Researcher: The target is immunity protein 10 of a polymorphic toxin system from Burkholderia, possibly just one domain of it.

Target sequence: MDFRFFADVATYTVDDGIHVVGFADRDPPISYVILQRGVEDDEQDQALGHDTYYMEVCENGVAGYGGVESVSWRGEMLNIELAPDAAWAEGLGLVTIVVRATDGLEQVKQGLAAIFSGTPTRLRVD

Starting binder, a 66-residue minibinder: RFRHLSGLLSGYLELGLIPYLFNEESKQRIVDNFTDNYSPELREEFEEELEELIEEYIEEYERRRQ

Predicted structure:
């Protein structure tokens, strides 16, 4: 199953030791993706299995930890491939974000690199 | 304590999603997403923190609209 939207909003923040990257189609948003990861893992996160990245995809209500096979940003096209065995994704295999936002994209790309650093996820960002 | 919750709500604020937090179904989804493997005591703590943080983020959202 594939999901695709145009993102007029793209943000990266670090809040309370968490890298947070978000994409949304407009204001008010209908479609969005949020990705986040702790700057450092703490004992509670490790005990709960939350010592990796978290992804939330809007209207499907699917969200979970891990399960991203690849992230590829080429031009305006950001493709996020989900593992077939990522149960939280409920059959969602590909999220395509057409990034129309123009402000702060270098920081957003840095946020993606931070979120997936040290993970098996294949990251390719132009 | 629940840093991933703080991160999520920060993302909601930046994306304009705070109004979703008025919806009880959306709040329950957040609880379910984060507390699947929590003890009952830890889940109760999470739910209390969620309500407290929602109030803070709604205030910030409204302040930004000024």
């Amino acid at each position: 199953m594939d999901f695709r939207f145009f993102a007029d909003v793209a943000t990266y923040t670090v809040d309370d030791g968490i890298h947070v990257v978000g994409f949304a189609d407009r204001d008010p948003p209908i479609s969005y993706v949020i990705l986040q990861r702790g700057v450092e893992d703490d004992e509670q996160d490790q005990a709960l299995g939350h010592d990796t990245y978290y992804m939330e995809v809007c209207e499907n209500g699917v969200a979970g930890y891990g399960g991203v096979e690849s992230v590829s940003w080429r031009g305006e096209m950001l493709n996020i491939e989900l593992a077939p065995d990522a149960a939280w994704a409920e059959g969602l295999g590909l999220v395509t974000i057409v990034v129309r936002a123009t402000d702060g994209l270098e920081q957003v790309k840095q946020g993606l690199a931070a979120i997936f650093s040290g993970t098996p996820t294949r990251l390719r960002v132009d | 304590r629940f840093r991933h919750l703080s991160g999520l709500l920060s993302g909601y604020l930046e994306l304009g999603l705070i109004p979703y937090l008025f919806n009880e179904e959306s709040k329950q989804r957040i609880v379910d997403n984060f507390t699947d493997n929590y003890s009952p005591e830890l889940r109760e703590e999470f739910e209390e923190e969620l309500e407290e943080l929602i109030e803070e983020y709604i205030e910030e959202y409204e302040r930004r609209r000024q």

How does the binder sit?

Modeller: Its first helix lies across the target's strands, with binder Leu8, Tyr12 and Leu15 around target Ile34, and binder Arg3 forming salt bridges with target Asp42 and Asp45. The second helix meets target Pro29 and Tyr32, and the third meets Tyr54 and Tyr65. Every structure and effect here is computed rather than measured, with outcomes resting on a structure prediction model's score for the interface.

Researcher: The first step makes R1T and D36E, both in binder loops. What happens?

Modeller: Predicted binding is stronger, and the pair becomes the running best. Binder Arg1 had a backbone hydrogen bond to target Gln44, which Thr1 only grazes. Neither Asp36 nor Glu36 holds a lasting contact with the target, so the contacts leave the gain unexplained.

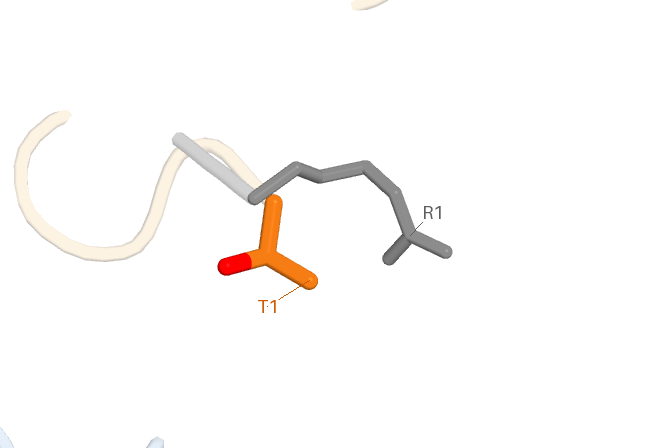
R1T, with no target residue near enough to draw; close-ups show old side chains in gray, new ones in orange and target residues in blue. Here and below, any dashes link polar atoms that lie close in one sampled model; a bond that most other predictions lack is treated as absent in the text.

Researcher: What about L8V in the first helix with Y20D in the second?

Modeller: That design comes out far behind in the prediction. Binder Val8 keeps the backbone bond to target Gln36 but leaves Ile34 for Tyr54. Binder Tyr20 had bonded to the target's Pro29 backbone and rested against Tyr32 and Glu59; Asp20 does neither. Its charge may also repel Glu59, though either change could be responsible.

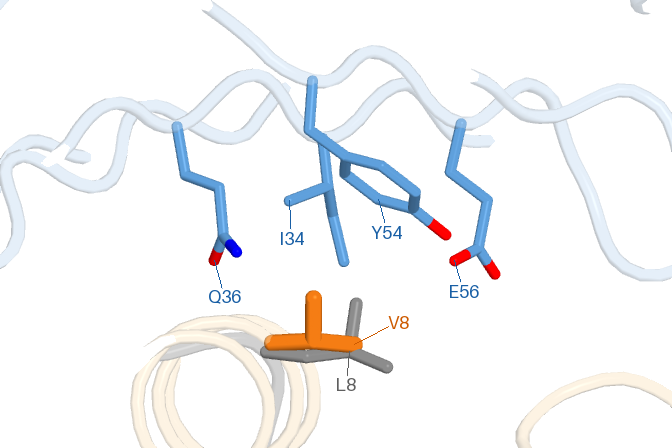
L8V, with target Ile34, Gln36, Tyr54 and Glu56.

Researcher: And H4Y, early in the first helix?

Modeller: It is level by the score, so the running best stands. Binder Tyr4 retains the histidine's contacts with target Ile18 and Gln36, spreads onto Arg37, Tyr54 and Tyr65, and trades a bond to the His50 backbone for bonds to Gly38 and Thr52. The larger ring fits without evident benefit.

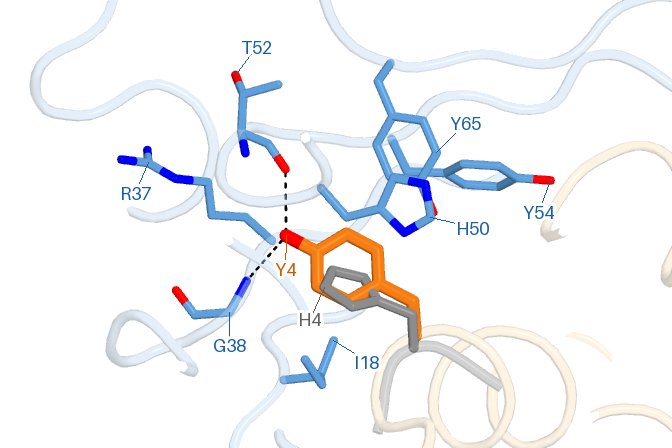
H4Y, with target Ile18, Arg37, Gly38, His50, Thr52, Tyr54 and Tyr65.

Researcher: How does G7L fare, a turn further along?

Modeller: It is a far poorer predicted binder. Binder Gly7 only skimmed target Ile18, Val20 and Gln36. Leu7 presses on them, while binder His4 loses target Ile18 and His50, and binder Leu8 loses target Ile34. I infer that glycine lets the helix lie close and leucine props it away.

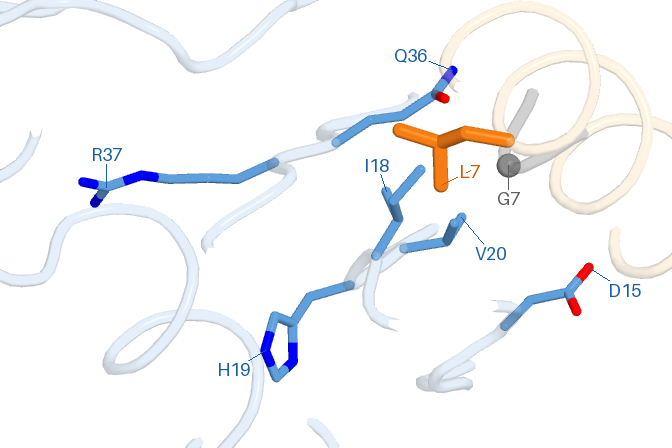
G7L, with target Asp15, Ile18, Val20 and Gln36.

Researcher: What does L42K do, in the fourth helix?

Modeller: Predicted binding is weaker. Binder Leu42 brushed target Gln44 and Leu48, whereas Lys42 brushes only Gln44, and binder His4 and Tyr38 lose contacts with target His50. A charged side chain may suit the nonpolar Leu48 less well, although the original contact was light.

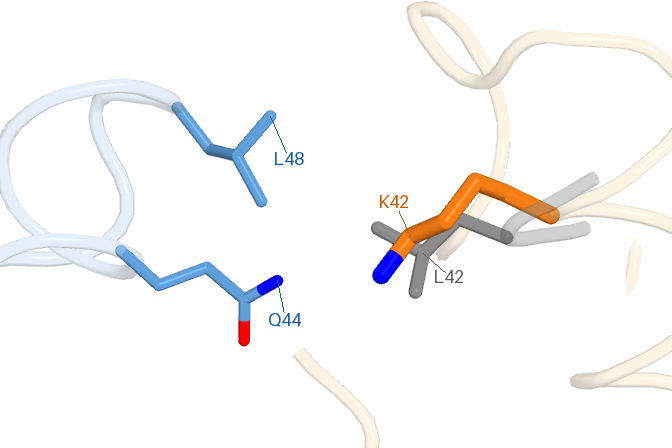
L42K, with target Gln44 and Leu48.

Researcher: Back in the first helix, what about L8M?

Modeller: It is inferior by the score. Binder Met8 preserves the backbone bond to target Gln36 but gives up leucine's contact with Ile34. Both side chains are hydrophobic, so shape probably matters here.

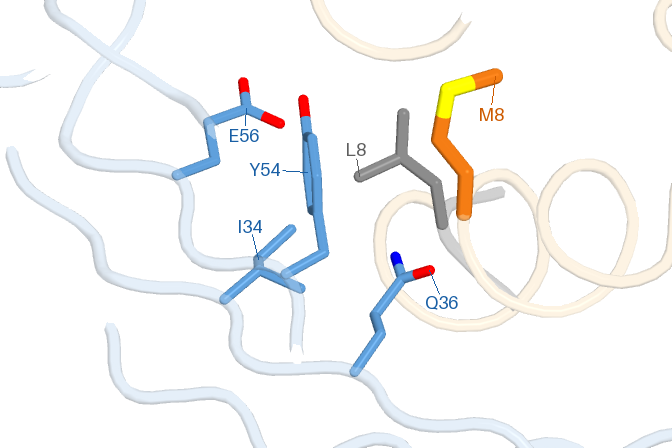
L8M, with target Ile34, Gln36, Tyr54 and Glu56.

Researcher: Suppose E14D in the first helix accompanies Y38M, in the loop after the third?

Modeller: The pair comes out behind in the prediction. Binder Asp14 still meets target Thr11, as the glutamate did. Binder Met38 keeps target Leu48 but loses His50, which the tyrosine covered. The missing ring could be the cost, but aspartate also favors helices less than glutamate.

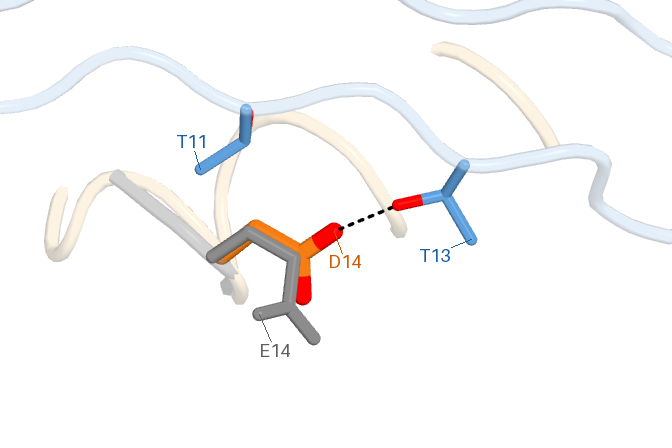
E14D, with target Thr11 and Thr13.

Researcher: What comes of F34L, in the third helix?

Modeller: This is a better predicted binder and the new running best. Binder Phe34 lay against target Tyr54 and Tyr65, and Leu34 keeps only Tyr54. However, binder Asn33 now reaches target Tyr54 and Ala63, and binder His4 exchanges target Ile18 for a bond to Asp45. The smaller side chain may let its neighbors settle.

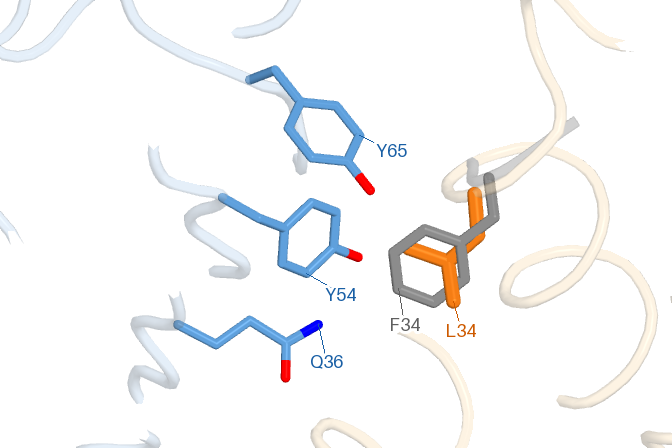
F34L, with target Gln36, Tyr54 and Tyr65.

Researcher: And R3S in the first helix together with L17I in the second?

Modeller: They make predicted binding weaker. Binder Ser3 still touches target Ile18 but lacks arginine's salt bridges to Asp42 and Asp45 and its bond to the Glu40 backbone. Binder Ile17 meets target Pro29 and Tyr32 as leucine did, though binder Tyr20 loses its bond to Pro29. I suspect the lost positive charge, without being able to separate the changes.

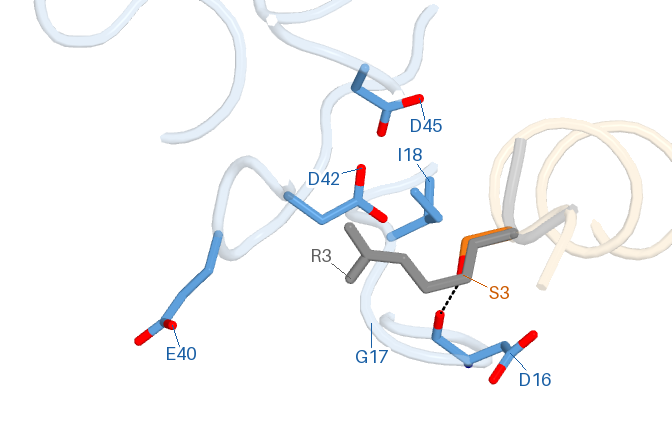
R3S, with target Ile18, Glu40, Asp42 and Asp45.

Researcher: How about L15V in the first helix and Y57F in the fourth?

Modeller: By the score, that design is inferior. Binder Leu15 covered target Gly22, Phe23, Ala24 and Ile34; the shorter Val15 picks up Val9 but loses Phe23 and Ile34. Binder Tyr57 only grazed target Asp15, and Phe57 makes no lasting contact. Poorer filling of the nonpolar patch seems the likelier cause.

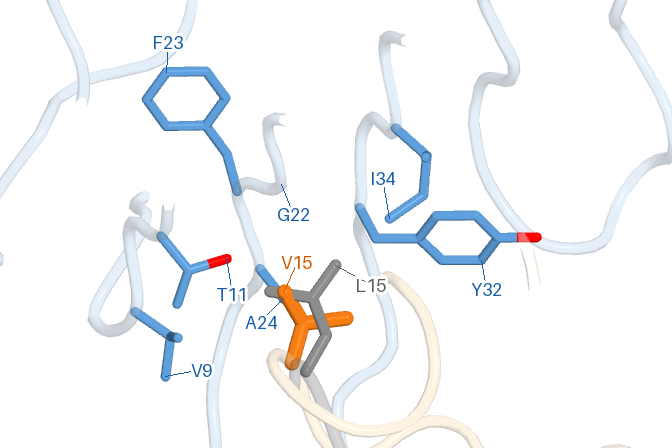
L15V, with target Val9, Gly22, Phe23, Ala24 and Ile34.

Researcher: Does G11A, midway along the first helix, make a difference?

Modeller: Predicted binding is about the same, and the running best keeps glycine. Binder Gly11 skimmed target Val20 and Ile34, and the methyl of Ala11 rests on Ile34. There appears to be room for that much.

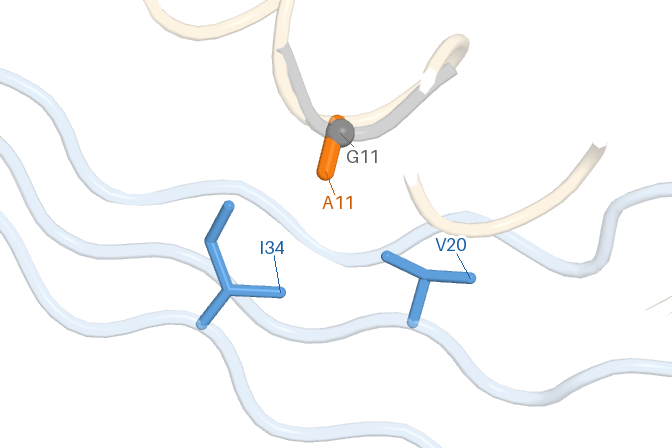
G11A, with target Val20 and Ile34.

Researcher: What about H4I with S10R, both in that helix?

Modeller: They come out even in the prediction and are not carried forward. Binder Ile4 keeps the backbone bond to target Gln36 and leans on Gln36 and Tyr54, giving up histidine's contacts with Asp45, His50 and Tyr65. Binder Arg10 adds a salt bridge to target Asp15, which serine simply touched. The effects may cancel, or both may be small.

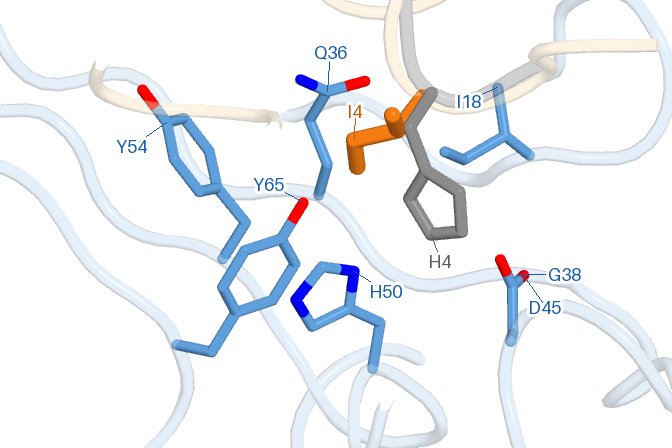
H4I, with target Gln36, Asp45, His50, Tyr54 and Tyr65.

Researcher: And L8W, in the same helix?

Modeller: It gives a poorer predicted binder. Binder Trp8 keeps the Gln36 backbone bond and gains a hydrogen bond to target Glu56, but loses Ile34. Binder Arg29 also loses its salt bridge to target Glu59. The bulky ring may disturb the surrounding fit.

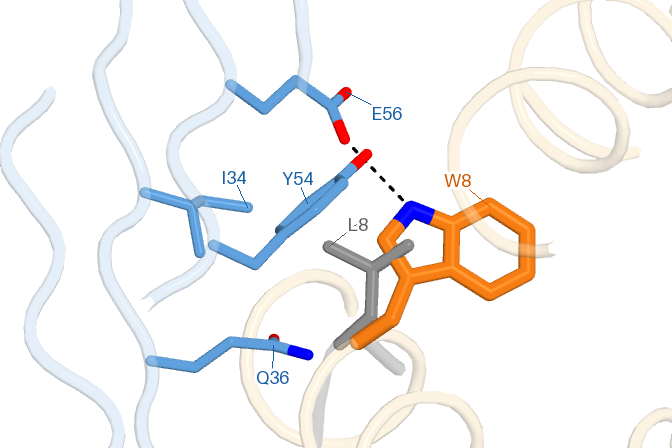
L8W, with target Ile34, Gln36, Tyr54 and Glu56.

Researcher: What happens with L8N there, plus Y61W in the fourth helix?

Modeller: The pair comes out ahead in the prediction and becomes the running best. Binder Asn8 also keeps the backbone bond and trades target Ile34 for a hydrogen bond to Glu56. Binder His4 gains a further bond to target Gln36, while it and Arg3 lose Asp45. Asparagine may supply the Glu56 bond without tryptophan's bulk. Neither Tyr61 nor Trp61 in the binder stays in contact with the target, but an indirect contribution remains possible.

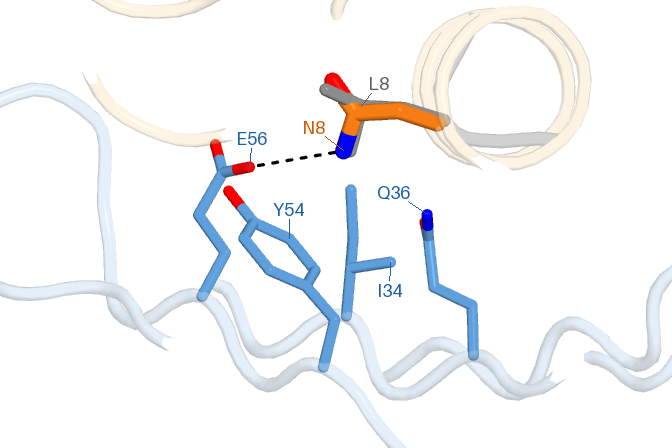
L8N, with target Ile34, Gln36, Tyr54 and Glu56.

Researcher: How do Y12F and Y20D fare, in the first and second helices?

Modeller: Predicted binding is much weaker. Binder Phe12 lies against target Tyr32 and Ile34 but has no hydroxyl for tyrosine's bonds to Tyr32 and Glu56. Binder Asp20 again abandons target Pro29 and Glu59. Y20D is common to this large drop and an earlier one, so the hydroxyl's own value is uncertain.

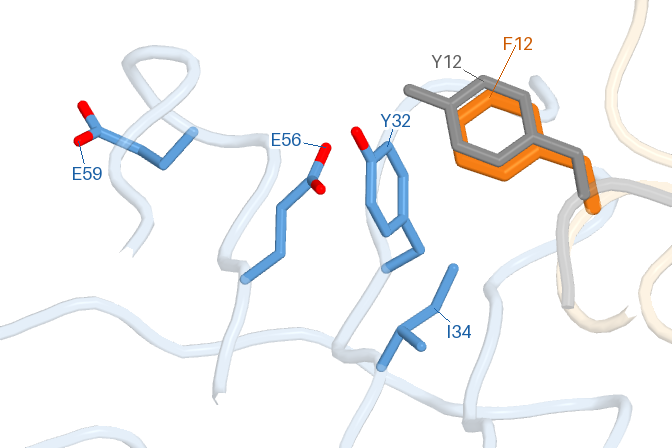
Y12F, with target Tyr32, Ile34, Glu56 and Glu59.

Researcher: What about E14H in the first helix with Y57F in the fourth?

Modeller: The score is essentially unchanged, so the running best stays. Binder His14 touches target Thr13 but drops the glutamate's contact with Thr11, and binder Phe57 again loses the faint touch on target Asp15. That tolerance points toward L15V as the trouble in the earlier pairing with Y57F.

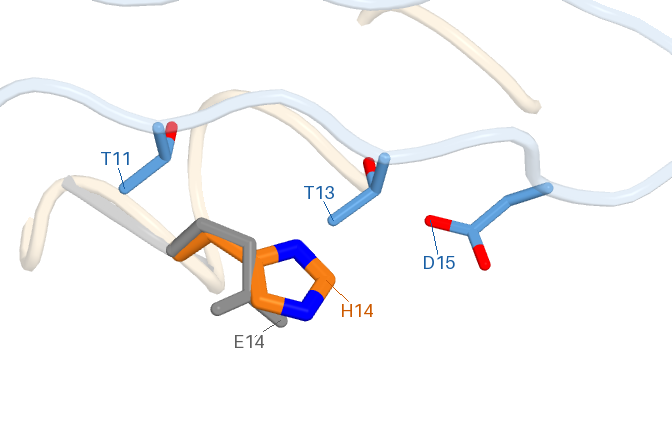
E14H, with target Thr11, Thr13 and Asp15.

Researcher: And G7A in the first helix with Y20K in the second?

Modeller: That design is far inferior by the score. Binder Lys20 forms a salt bridge with target Glu59 and touches Tyr32, but loses tyrosine's bond to the Pro29 backbone. Binder Ala7 presses on target Ile18, which glycine skimmed, and binder His4 loses target His50 and Tyr65. Crowding, the missing tyrosine or both could outweigh the new charge pair.

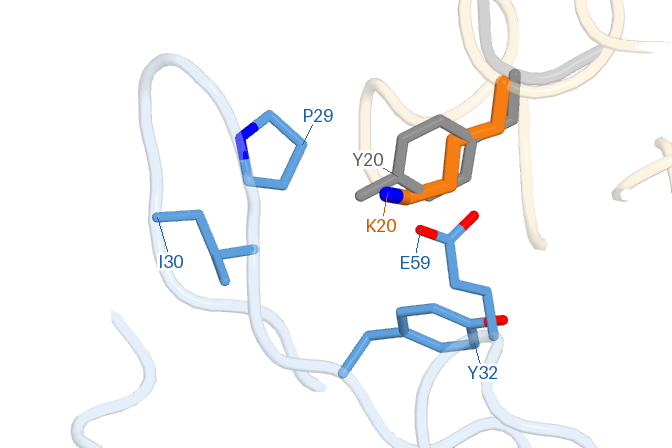
Y20K, with target Pro29, Ile30, Tyr32 and Glu59.

Researcher: What do S6R and N8I do, both in the first helix?

Modeller: Together they fall far behind in the prediction. Binder Arg6 replaces serine's hydrogen bond to target Asp16 with a salt bridge. Binder Ile8 regains target Ile34 but cannot make asparagine's bond to Glu56, and binder His4 loses some of its hold on target Gln36. Like valine, isoleucine branches close to the backbone and may fit badly, though neither appears as a lone change.

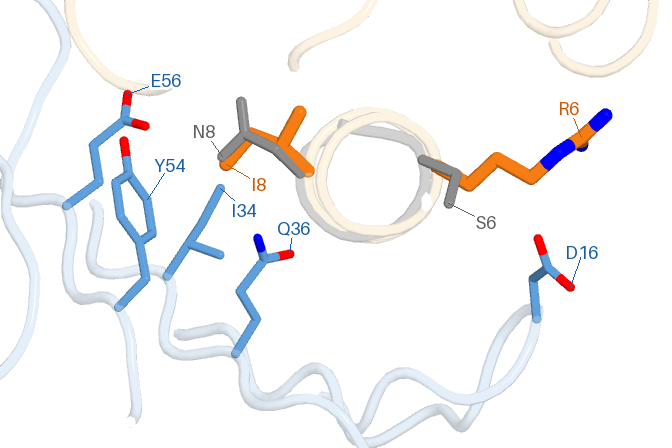
N8I and S6R, with target Asp16, Ile34, Gln36, Tyr54 and Glu56.

Researcher: And G7L in the first helix with E36W, in the loop after the third?

Modeller: The result is a much poorer predicted binder. It sits differently, with binder Leu5 taking over contacts with target Ile18 and Gln36 from His4. Binder Leu7 leaves the surface glycine skimmed, and Trp36 loses the glutamate's backbone bond to target His50. G7L alone was costly in the prediction, so it may account for much of this.

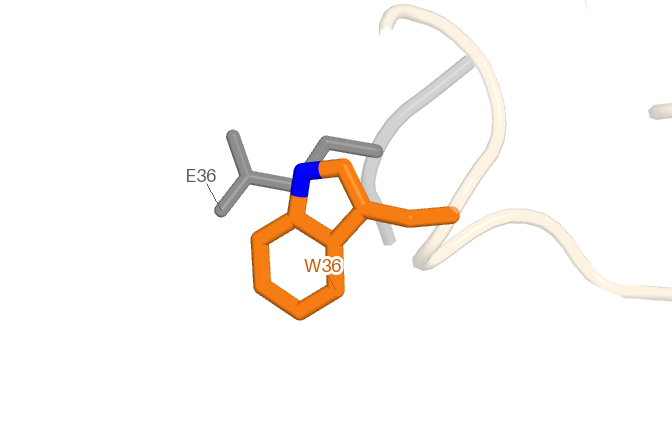
E36W, with the old binder laid onto the new pose and no target residue near enough to draw.

Researcher: Which design is best overall?

Modeller: The one carrying R1T, L8N, F34L, D36E and Y61W. Its predicted binding is far stronger than the starting design's, and the interface is modelled with confidence.

Final sequence: TFRHLSGNLSGYLELGLIPYLFNEESKQRIVDNLTENYSPELREEFEEELEELIEEYIEEWERRRQ

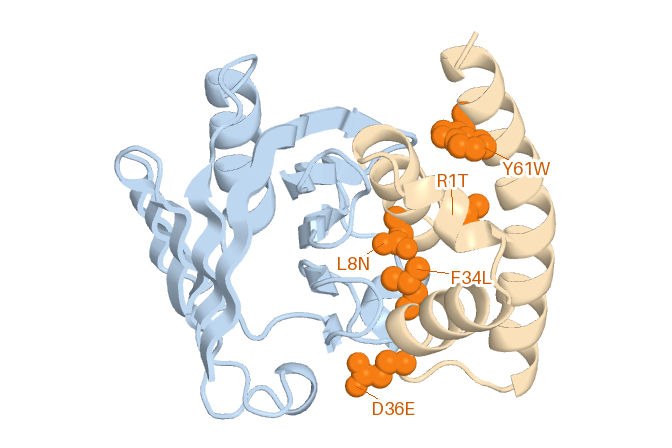
The final complex, with the target pale blue, the binder pale orange and side chains that differ from the start as orange spheres.

Researcher: What does this target want from a binder?

Modeller: The predictions favor a first helix lying close against the target's strands, with glycine at binder position 7 and glycine or alanine at 11. Binder Leu15 fills the nonpolar patch around target Ala24 and Ile34. At binder position 8, they favor a compact asparagine bonding to target Glu56, with the caveat that it arrives alongside Trp61. Leucine there does better than methionine or tryptophan, and it also beats phenylalanine at 34, against target Tyr54.

On evidence from paired changes, they also favor binder Arg3 by the acidic patch around target Asp42, Tyr12 bonding to target Tyr32 and Glu56, Tyr20 reaching the target's Pro29 backbone, and Tyr38 over target Leu48 and His50. Binder position 4 is more tolerant, provided perhaps that its backbone bond to target Gln36 survives.

They argue against bulk at binder position 7, lysine at 42 and, less certainly, a shorter side chain at 15 or a charged one at 20. Extra contacts alone are a poor guide, since none of the designs with a salt bridge from a newly introduced side chain comes out ahead in the prediction.